Engineer: The site on this bacterial putative endonuclease mixes exposed aromatic and aliphatic side chains with charged ones. An antibody Fv has to cover the greasy surface while giving nearby charges either a partner or access to water.

The target sequence is: MTYWVYILASKPGGTLYIGVTNNLVRRVYEHREGLADGFTKRYGIKTLVYFEAHESIAVALQREKNIKHWSREWKIDLIVAGNPDWRDLYEEIVR

The starting Fv is: VH: QVQLVQSGAEVKKPGSSVKVSCKASGGTFDFLSFSWVRQAPGQGLEYLGEVLLLFGLANYNKKFKGRVTITADKSTSTAYMELSSLRSEDTAVYYCARGPSTFFTMPDYPYYWGQGTMVTVSS VL: DVVMTQSPLSLPVTLGQPASISCRSSQSLLLVGEVDLLNWFQQRPGQSPRRLIYKASNRDSGVPDRFSGSGSGTDFTLKISRVEAEDVGVYYCMQYRQLPPTFGQGTKLEIK

Folding the sequences together gives this model.
């Protein structure tokens, strides 16, 4: 089973949210539709800008925790290395 | 174990297009990308782009984005690279590779190469 | 684009002797202060490339331990502690820190 660590953004260079899931498409859909809990709904954080795959839930949870504690600069560094244009990856996956 | 088999050599005229296929067998990780890299005769390696098989997400070298299209068929584990408006300087061996995606740079996974496809563009 | 510069471009070596190949990038390859996104590939005559080293210093599966990678930031080195006949070929560094990934010019290793 694949576990995904992902990052949502409100806009390019905006407010960031880091999460983990075993179903990336469904979880991002929930965030986009305001069906997910609290923080992302309240602050409009809906755009999938980064994701990575892990085969171990323990590794994925630790990775999520580590990224959450990074500086904003490092979080942005991670995103732009593979997505310099801040593309909405969810729209490209589902189209 | 993982094997990438590419379509055969092609001879093309300037201005035409070529489409090269790359079929993976024995491979297992859908979250790997198919990447395309070319090598002109006696020259080094040049990245064209990739597609992340699981989601159909693509990245392109902007040098080629207007001329290159990379797609994949998950059901057959096959990637395709189409290069349009061919020029004589596009004469090269075109390799497919299967390995870590530029979309996520962290998990370390095996990296496999196809046998190469010679594309000759003659005036 | 990040420019990758290799030296030497031609490397004749006596069997059993060490070999060293340098790769310099025009920008730092260090991601998030932790990992250098630099690969080394080997291309034997008439063959497709093969990855030897990933993340600057990690040996790929099945790669002999006589191959080692080192360096960080902008300066990287591939070393072969004792060159064998099967090591003949062209060696490329590749960065994948910034899109597009880019390769060095290649270093042709030959036996004297």
């Amino acid at each position: 089973m694949t576990y995904w660590v992902y990052i949502l953004a409100s806009k390019p260079g905006g407010t960031l949210y880091i999460g983990v899931t075993n179903n990336l498409v469904r979880r991002v859909y929930e965030h986009r539709e305001g069906l997910a809990d609290g923080f992302t709904k309240r602050y409009g954080i809906k755009t999938l800008v980064y994701f990575e795959a892990h085969e171990s839930i323990a590794v994925a949870l630790q990775r999520e925790k580590n990224i959450k504690h990074w500086s904003r600069e490092w979080k942005i560094d991670l995103i732009v290395a593979g997505n310099p244009d801040w593309r909405d990856l969810y729209e490209e996956i589902v189209r | 174990q993982v094997q990438l088999v590419q379509s055969g050599a092609e001879v093309k005229k300037p201005g035409s297009s070529v489409k090269v296929s790359c079929k993976a067998s024995g491979g297992t990780f859908d979250f790997l990308s198919f990447s395309w890299v070319r090598q002109a005769p006696g020259q080094g390696l040049e990245y064209l782009g990739e597609v992340l098989l699981l989601f159909g997400l693509a990245n392109y070298n902007k040098k080629f984005k207007g001329r290159v299209t990379i797609t994949a068929d998950k059901s057959t584990s096959t990637a395709y690279m189409e290069l349009s408006s061919l020029r004589s300087e596009d004469t090269a061996v075109y390799y497919c590779a299967r390995g870590p995606s530029t979309f996520f740079t962290m998990p370390d996974y095996p990296y496999y190469w196809g046998q190469g496809t010679m594309v000759t563009v003659s005036s | 684009d990040v420019v990758m510069t290799q030296s030497p471009l031609s490397l004749p070596v006596t069997l059993g002797q060490p070999a060293s190949i340098s790769c310099r990038s025009s920008q730092s390859l260090l991601l998030v202060g932790e990992v250098d996104l630099l690969n080394w590939f080997q291309q034997r005559p008439g063959q497709s490339p093969r990855r030897l080293i990933y993340k600057a210093s990690n040996r790929d599966s099945g790669v002999p331990d006589r191959f080692s990678g080192s360096g960080s930031g902008t300066d990287f080195t591939l070393k072969i502690s004792r060159v064998e006949a099967e090591d003949v070929g062209v060696y490329y560094c590749m960065q994948y820190r910034q899109l597009p990934p880019t390769f060095g010019q290649g270093t042709k290793l030959e036996i004297k």

Numbering runs sequentially along each chain. How does this design meet the site?

Analyst: Every structure and outcome here is a computed prediction, with no experimental check behind it. VH Leu52, Leu54, Phe55 and Leu57 cover a hydrophobic patch around target Trp4 and Phe51, while VH Phe104 lies along the target strand from Tyr50 to Ala53. VL Leu31 and Val32 meet the region of target Trp74 and Leu78. Polar contacts reach target Asp77, Asp85 and Arg87. Each step is compared with its parent, the best design so far.

Engineer: Does VL R97Y undermine what the starting design already does well?

Analyst: Yes, it is predicted to undermine it badly. VL Arg97, in CDR-L3, forms a salt bridge with target Asp77. Tyrosine has no positive charge to offer that carboxylate, which may be why the variant has no reliable placement on the target.

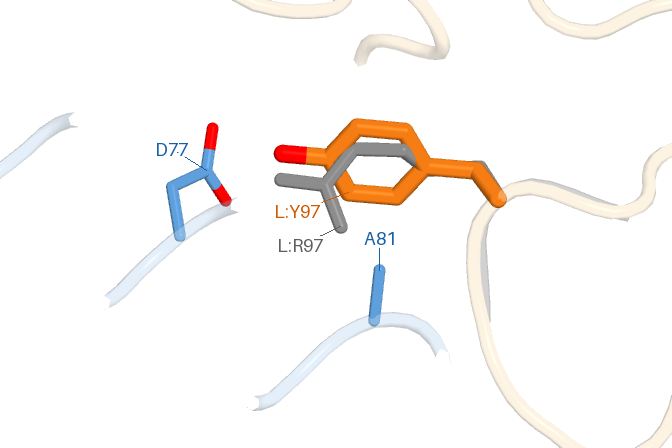
VL R97Y is overlaid on the parent's pose near target Asp77 and Ala81, with the old side chain gray, the new one orange and target residues blue. Dashes in these pictures mark polar contacts in a single prediction; the description keeps to bonds found in a majority of the models.

Engineer: What is your best estimate for VH M106D: stronger, weaker or unchanged binding?

Analyst: Much weaker, by this estimate. VH Met106 in CDR-H3 rests against target Arg63. Aspartate might seem a natural partner for arginine, but no dependable complex emerges. It is shorter and costly to strip of water, so it may lose the packing without gaining an ion pair.

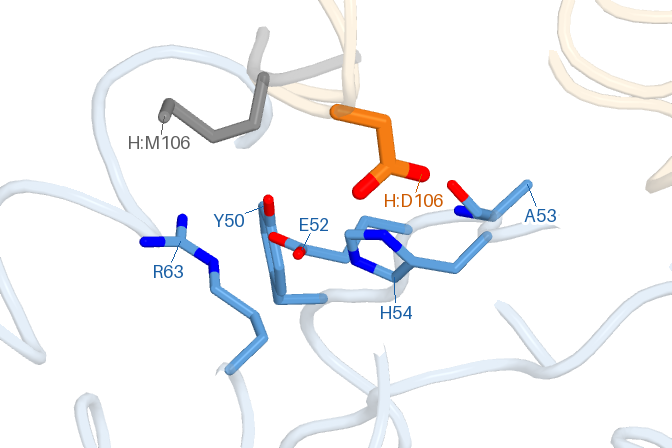
VH M106D is laid onto the parent's pose beside target Tyr50, Glu52 and Arg63.

Engineer: Frankly, is VL R97N bad news for binding?

Analyst: Yes, predicted binding suffers greatly. Asparagine can donate hydrogen bonds, but it lacks the reach and charge that arginine brings to target Asp77. The binding mode becomes uncertain, suggesting that polarity alone is not enough here.

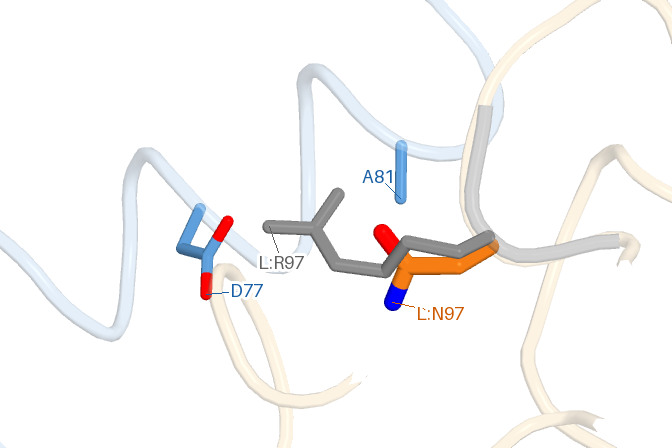
VL R97N is superimposed on the parent's pose with target Asp77 and Ala81.

Engineer: Does VH T102E undercut the parent?

Analyst: Yes, severely, in the prediction. VH Thr102 in CDR-H3 only grazes target Gly82, yet the glutamate variant cannot be placed with confidence. So slight a contact doesn't explain so large a loss.

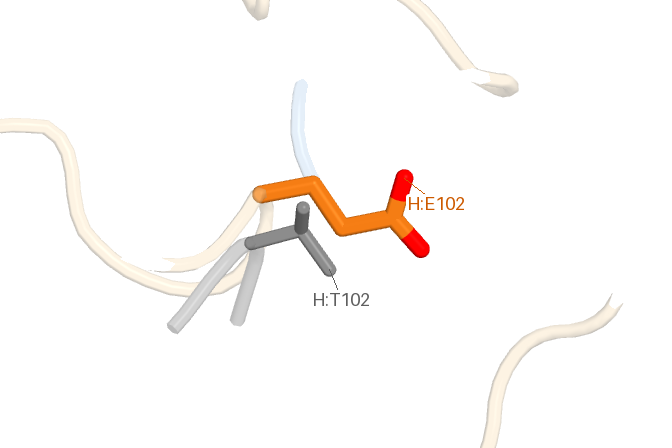
VH T102E is shown on the parent's pose, with no target residue near enough to draw.

Engineer: Would you expect VH L57E with VH Y109R to strengthen, weaken or preserve binding?

Analyst: The expectation is a sharp weakening. VH Leu57 in CDR-H2 sits against target Phe51, Glu92 and Ile93, while VH Tyr109 in CDR-H3 just brushes target Ala53. The new contacts are unresolved. Glutamate would plausibly suit neither the hydrophobic patch nor its acidic neighbour, but this step can't separate the two changes.

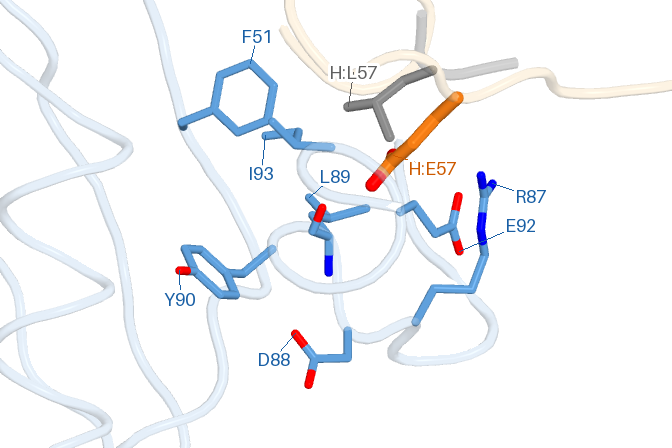
VH L57E is overlaid on the parent's pose among target Phe51, Leu89, Glu92 and Ile93.

Engineer: Does VL R97L spell trouble for binding?

Analyst: Yes, computed binding falls steeply, with no clear docking arrangement. Leucine can mimic the hydrocarbon stem of arginine but not the tip that pairs with target Asp77. Alongside tyrosine and asparagine, it points to a need for the charge.

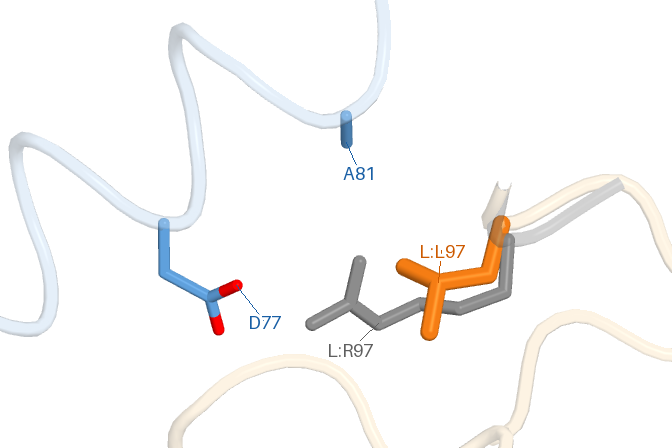
VL R97L is placed on the parent's pose next to target Asp77 and Ala81.

Engineer: Does VH F29R undermine the parent's hold on the target?

Analyst: No, it is predicted to build on it. VH Phe29 in CDR-H1 leans against target Glu55. Arginine keeps that packing and adds a salt bridge, the likely source of the gain. Elsewhere, VH Leu57 trades target Ile93 for Leu89, and VL Glu34 picks up target Trp74. This design becomes the parent.

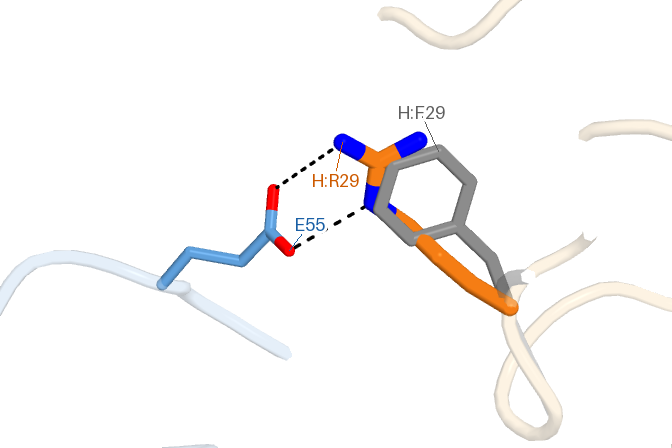
VH F29R is shown with target Glu55.

Engineer: How do you estimate binding responds to VH T105S together with VL L31G?

Analyst: It weakens greatly, by this estimate. VH Thr105 in CDR-H3 only skims target Tyr50 and Leu78, whereas VL Leu31 in CDR-L1 nestles against target Asp77 and Leu78. The variant has no trustworthy pose. Glycine removes a packing side chain and may loosen the loop, although the serine could contribute too.

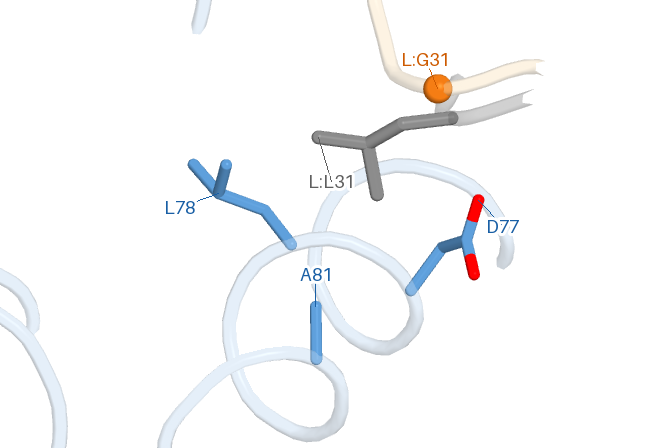
VL L31G is laid onto the parent's pose near target Asp77, Leu78 and Ala81.

Engineer: Is VH F55I plus VH Y109H bad news?

Analyst: Yes, modelled binding suffers heavily. VH Phe55 in CDR-H2 spans target Trp4, Leu24, Phe51 and Ile93, but isoleucine reaches only Phe51 and Ile93. VH His109 stays marginal, brushing target Ala53 but no longer Glu55. Packing also shifts elsewhere, with VH Phe104 exchanging target Tyr50 for Trp4. Poorer coverage of the hydrophobic patch is a plausible cause, though neither change is isolated.

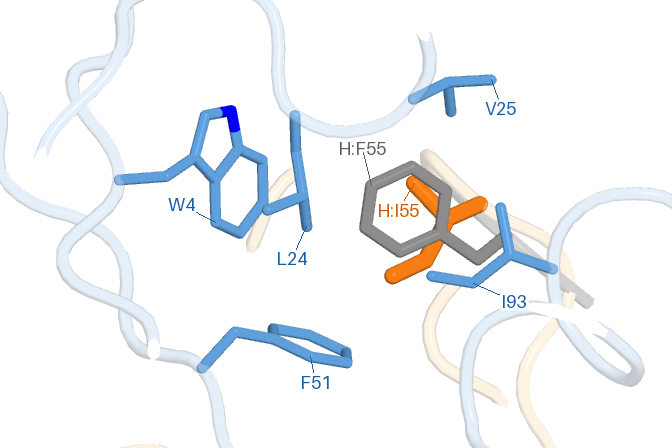
VH F55I is shown with target Trp4, Leu24, Val25, Phe51 and Ile93.

Engineer: Do VH F55W and VH P107G together erode what the parent does well?

Analyst: No, the prediction is that they improve on it. Tryptophan keeps the phenylalanine's partners and extends to target Val25, so its larger ring may fill the patch better. In CDR-H3, VH Pro107 grazes target Ala53, while the glycine makes no consistent contact. VH Phe103 gains target Phe51, and VL Val32 and Glu34 lose their packing with target Asp77 and Trp74 respectively. The credit belongs to the pair, and both join VH F29R in the new parent.

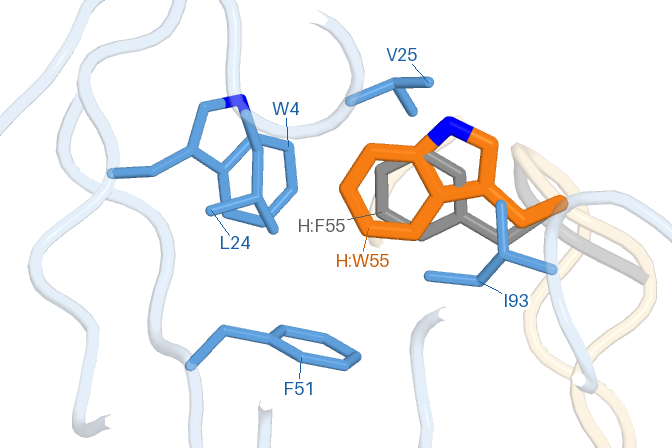
VH F55W is shown with target Trp4, Leu24, Val25, Phe51 and Ile93.

Engineer: What is your estimate for VH W55A with VH A58Y?

Analyst: Far weaker predicted binding. Alanine removes the ring covering the hydrophobic patch, and the pose becomes doubtful. VH Ala58, also in CDR-H2, hydrogen-bonds to target Arg87 through its backbone. Tyrosine could keep that bond in principle, but its bulk might displace the loop. Either change could be responsible.

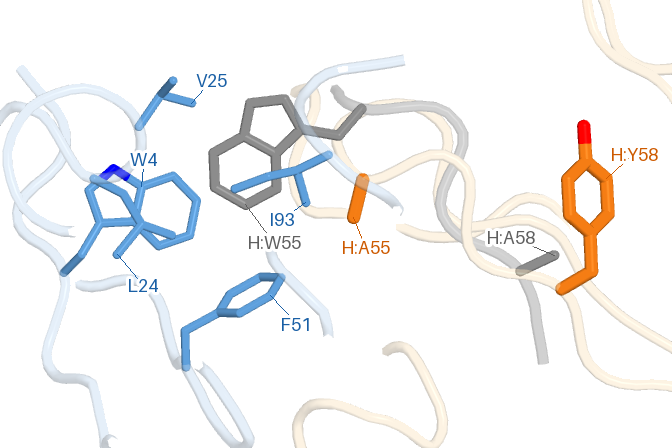
The variant carrying VH W55A and VH A58Y is shown around target Trp4, Leu24, Val25, Phe51 and Ile93.

Engineer: Plainly put, does VH N59E hurt binding?

Analyst: Yes, predicted binding drops a long way. VH Asn59 in CDR-H2 hydrogen-bonds to target Arg87, and glutamate turns that into a salt bridge. However, the bridge between VH framework residue Lys62 and target Asp85 disappears. The added charge may upset the local polar network, so a new ion pair needn't be a net gain.

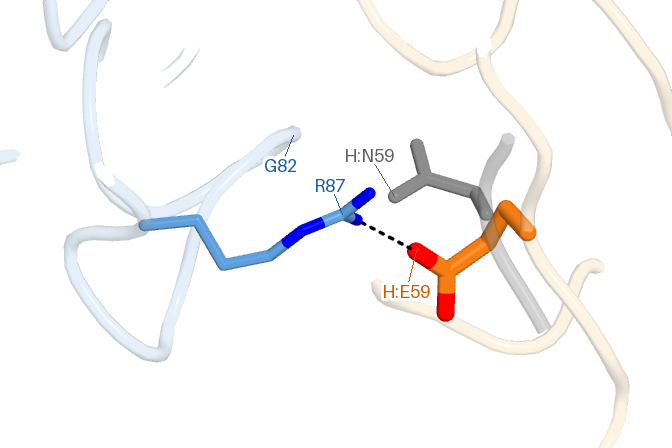
VH N59E is shown with target Gly82 and Arg87.

Engineer: Does VH L52W undermine the parent's fit?

Analyst: Yes, substantially, as modelled. VH Leu52 in CDR-H2 contacts target Phe51, and tryptophan reaches target Trp4 as well. But VH Phe103 moves from target Phe51 to Gly82, VH Phe104 loses target Tyr50, and VH Lys62 loses its bridge to target Asp85. The extra bulk seems to disturb the surrounding fit.

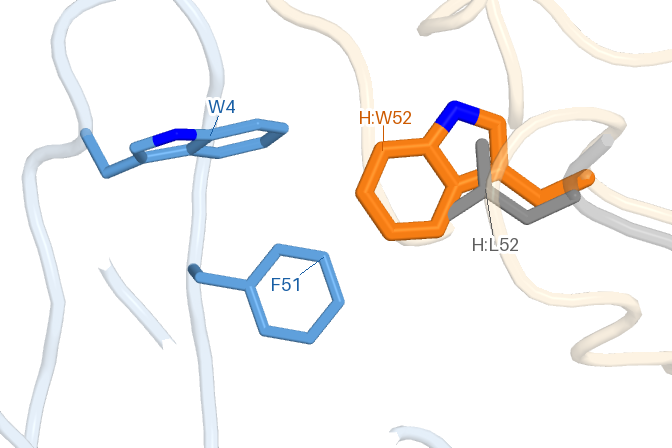
VH L52W is shown beside target Trp4 and Phe51.

Engineer: Would VH L57D with VH F103R strengthen, weaken or preserve binding?

Analyst: Weaken it drastically, by this estimate. VH Leu57 now lies against target Phe51, Leu89 and Glu92, and VH Phe103 in CDR-H3 shares that same Phe51. No convincing pose remains. Both changes put charge against a nonpolar ring, which is probably costly, though their individual shares are unknown.

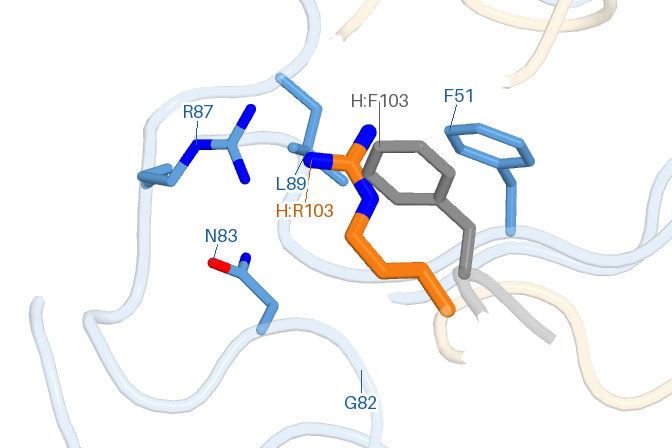
VH F103R is overlaid on the parent's pose near target Phe51, Arg87 and Leu89.

Engineer: Is VL G33V bad news for binding?

Analyst: Yes, computed binding suffers badly. VL Gly33 in CDR-L1 makes only glancing contact with target Trp74, and with valine the complex is poorly defined. The loop may need backbone angles that favor glycine, or there may be no room for a branched side chain.

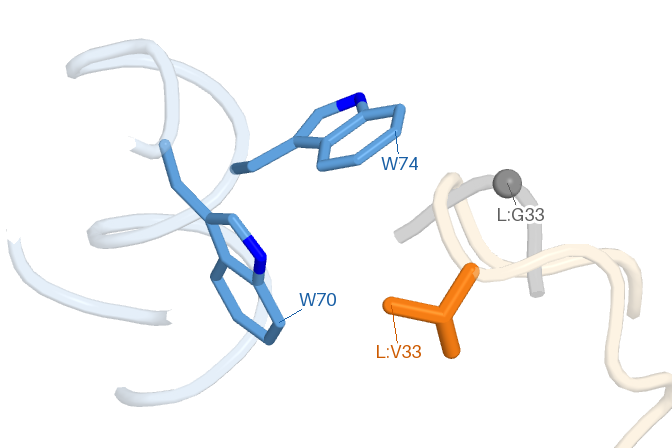
VL G33V is laid onto the parent's pose beside target Trp70 and Trp74.

Engineer: And does VL G33I work against the parent?

Analyst: Yes, the predicted loss is again large. Isoleucine also branches close to the backbone, and the light touch on target Trp74 gives way to an uncertain placement. That fits either crowding or backbone strain, and the contacts can't distinguish them.

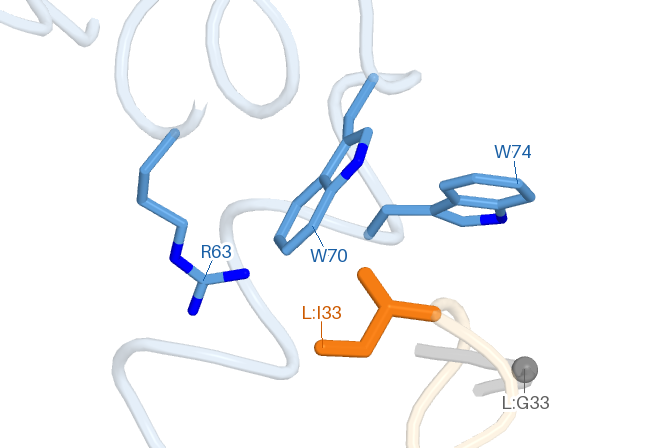
VL G33I is shown with target Arg63, Trp70 and Trp74.

Engineer: Where does your estimate put VH Y109R combined with VL R97S?

Analyst: Far below the parent in predicted binding. VH Tyr109 lightly touches target Ala53 and Glu55, but any pairing by the new arginine is unknown because the pose is unreliable. Serine gives up the charge that meets target Asp77. That could be enough, given the other VL Arg97 replacements, but it doesn't clear the VH change.

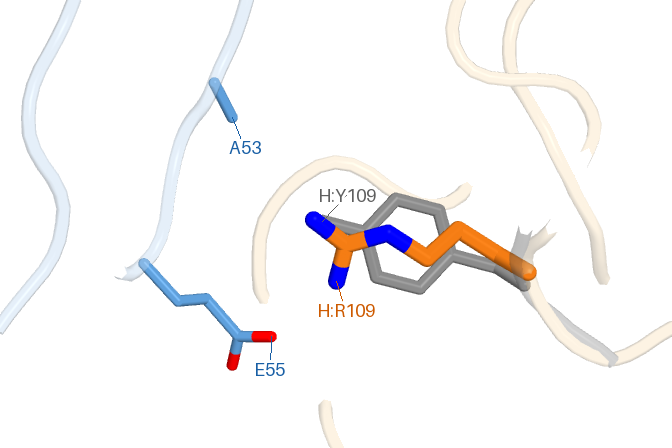
VH Y109R is superimposed on the parent's pose near target Ala53 and Glu55.

Engineer: Candidly, is VH F31K a problem for binding?

Analyst: Yes, predicted binding declines, though less steeply than in the other losses. VH Phe31 in CDR-H1 rests on target Trp4, Ala53 and Glu55. Lysine keeps Trp4 and Ala53, packs and hydrogen-bonds with target Thr2, and forms a salt bridge with Glu55. Meanwhile VH Arg29 loses both its packing and its bridge there, and VH Phe104 loses target Tyr50. The two positive side chains appear to compete for one carboxylate, and the parent stays.

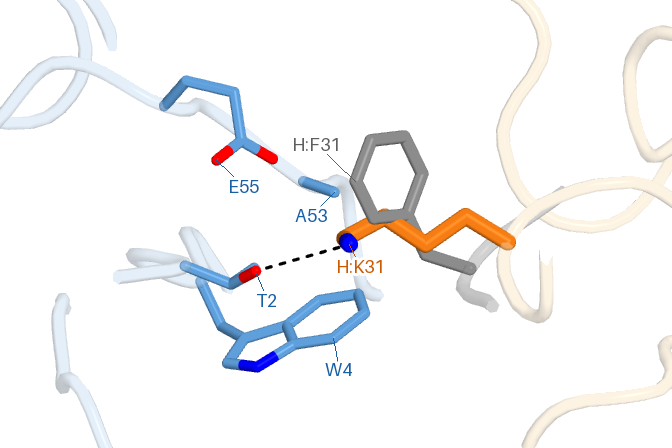
VH F31K is shown with target Thr2, Trp4, Ala53 and Glu55.

Engineer: Which design comes out best overall?

Analyst: The one carrying VH F29R, F55W and P107G, with VL unchanged. It is predicted to bind better than the start, and its interface is modelled with confidence.

Its sequence is: VH: QVQLVQSGAEVKKPGSSVKVSCKASGGTRDFLSFSWVRQAPGQGLEYLGEVLLLWGLANYNKKFKGRVTITADKSTSTAYMELSSLRSEDTAVYYCARGPSTFFTMGDYPYYWGQGTMVTVSS VL: DVVMTQSPLSLPVTLGQPASISCRSSQSLLLVGEVDLLNWFQQRPGQSPRRLIYKASNRDSGVPDRFSGSGSGTDFTLKISRVEAEDVGVYYCMQYRQLPPTFGQGTKLEIK

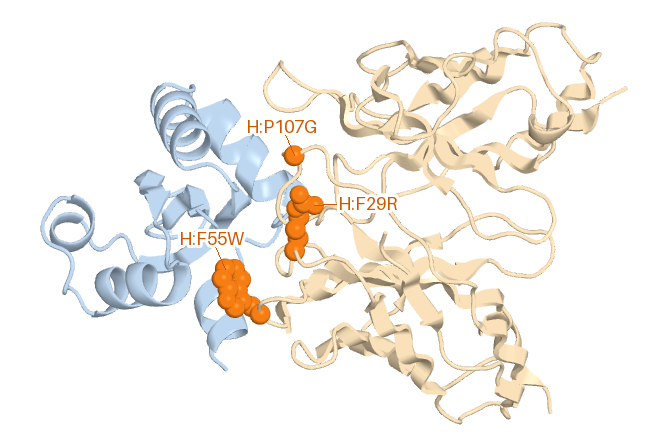
The whole final complex is shown with the target pale blue, the binder pale orange and the side chains that differ from the start as orange spheres.

Engineer: So what does this target want from a binder?

Analyst: The predictions favor a hydrophobic centre over target Trp4 and Phe51. That means a large aromatic at VH position 55, leucines at VH 52 and 57, and the rings of VH Phe103 and Phe104 alongside. Tryptophan at VH 55 does best, though it appears only together with VH Gly107. Around that centre, they favor keeping the nonpolar packing of VH Phe31, VH Met106 and VL Leu31, and glycine at VL 33.

They also favor a long, positive partner for particular target acids: VL Arg97 for Asp77, VH Arg29 for Glu55 and VH Lys62 for Asp85, with neutral VH Asn59 facing target Arg87. They argue against charge in the hydrophobic centre, acids at VH 59, 102 or 106, extra bulk at VH 52 or VL 33, and a competing cation at VH 31. A new contact tends to help only when the neighbouring salt bridges and central packing survive it.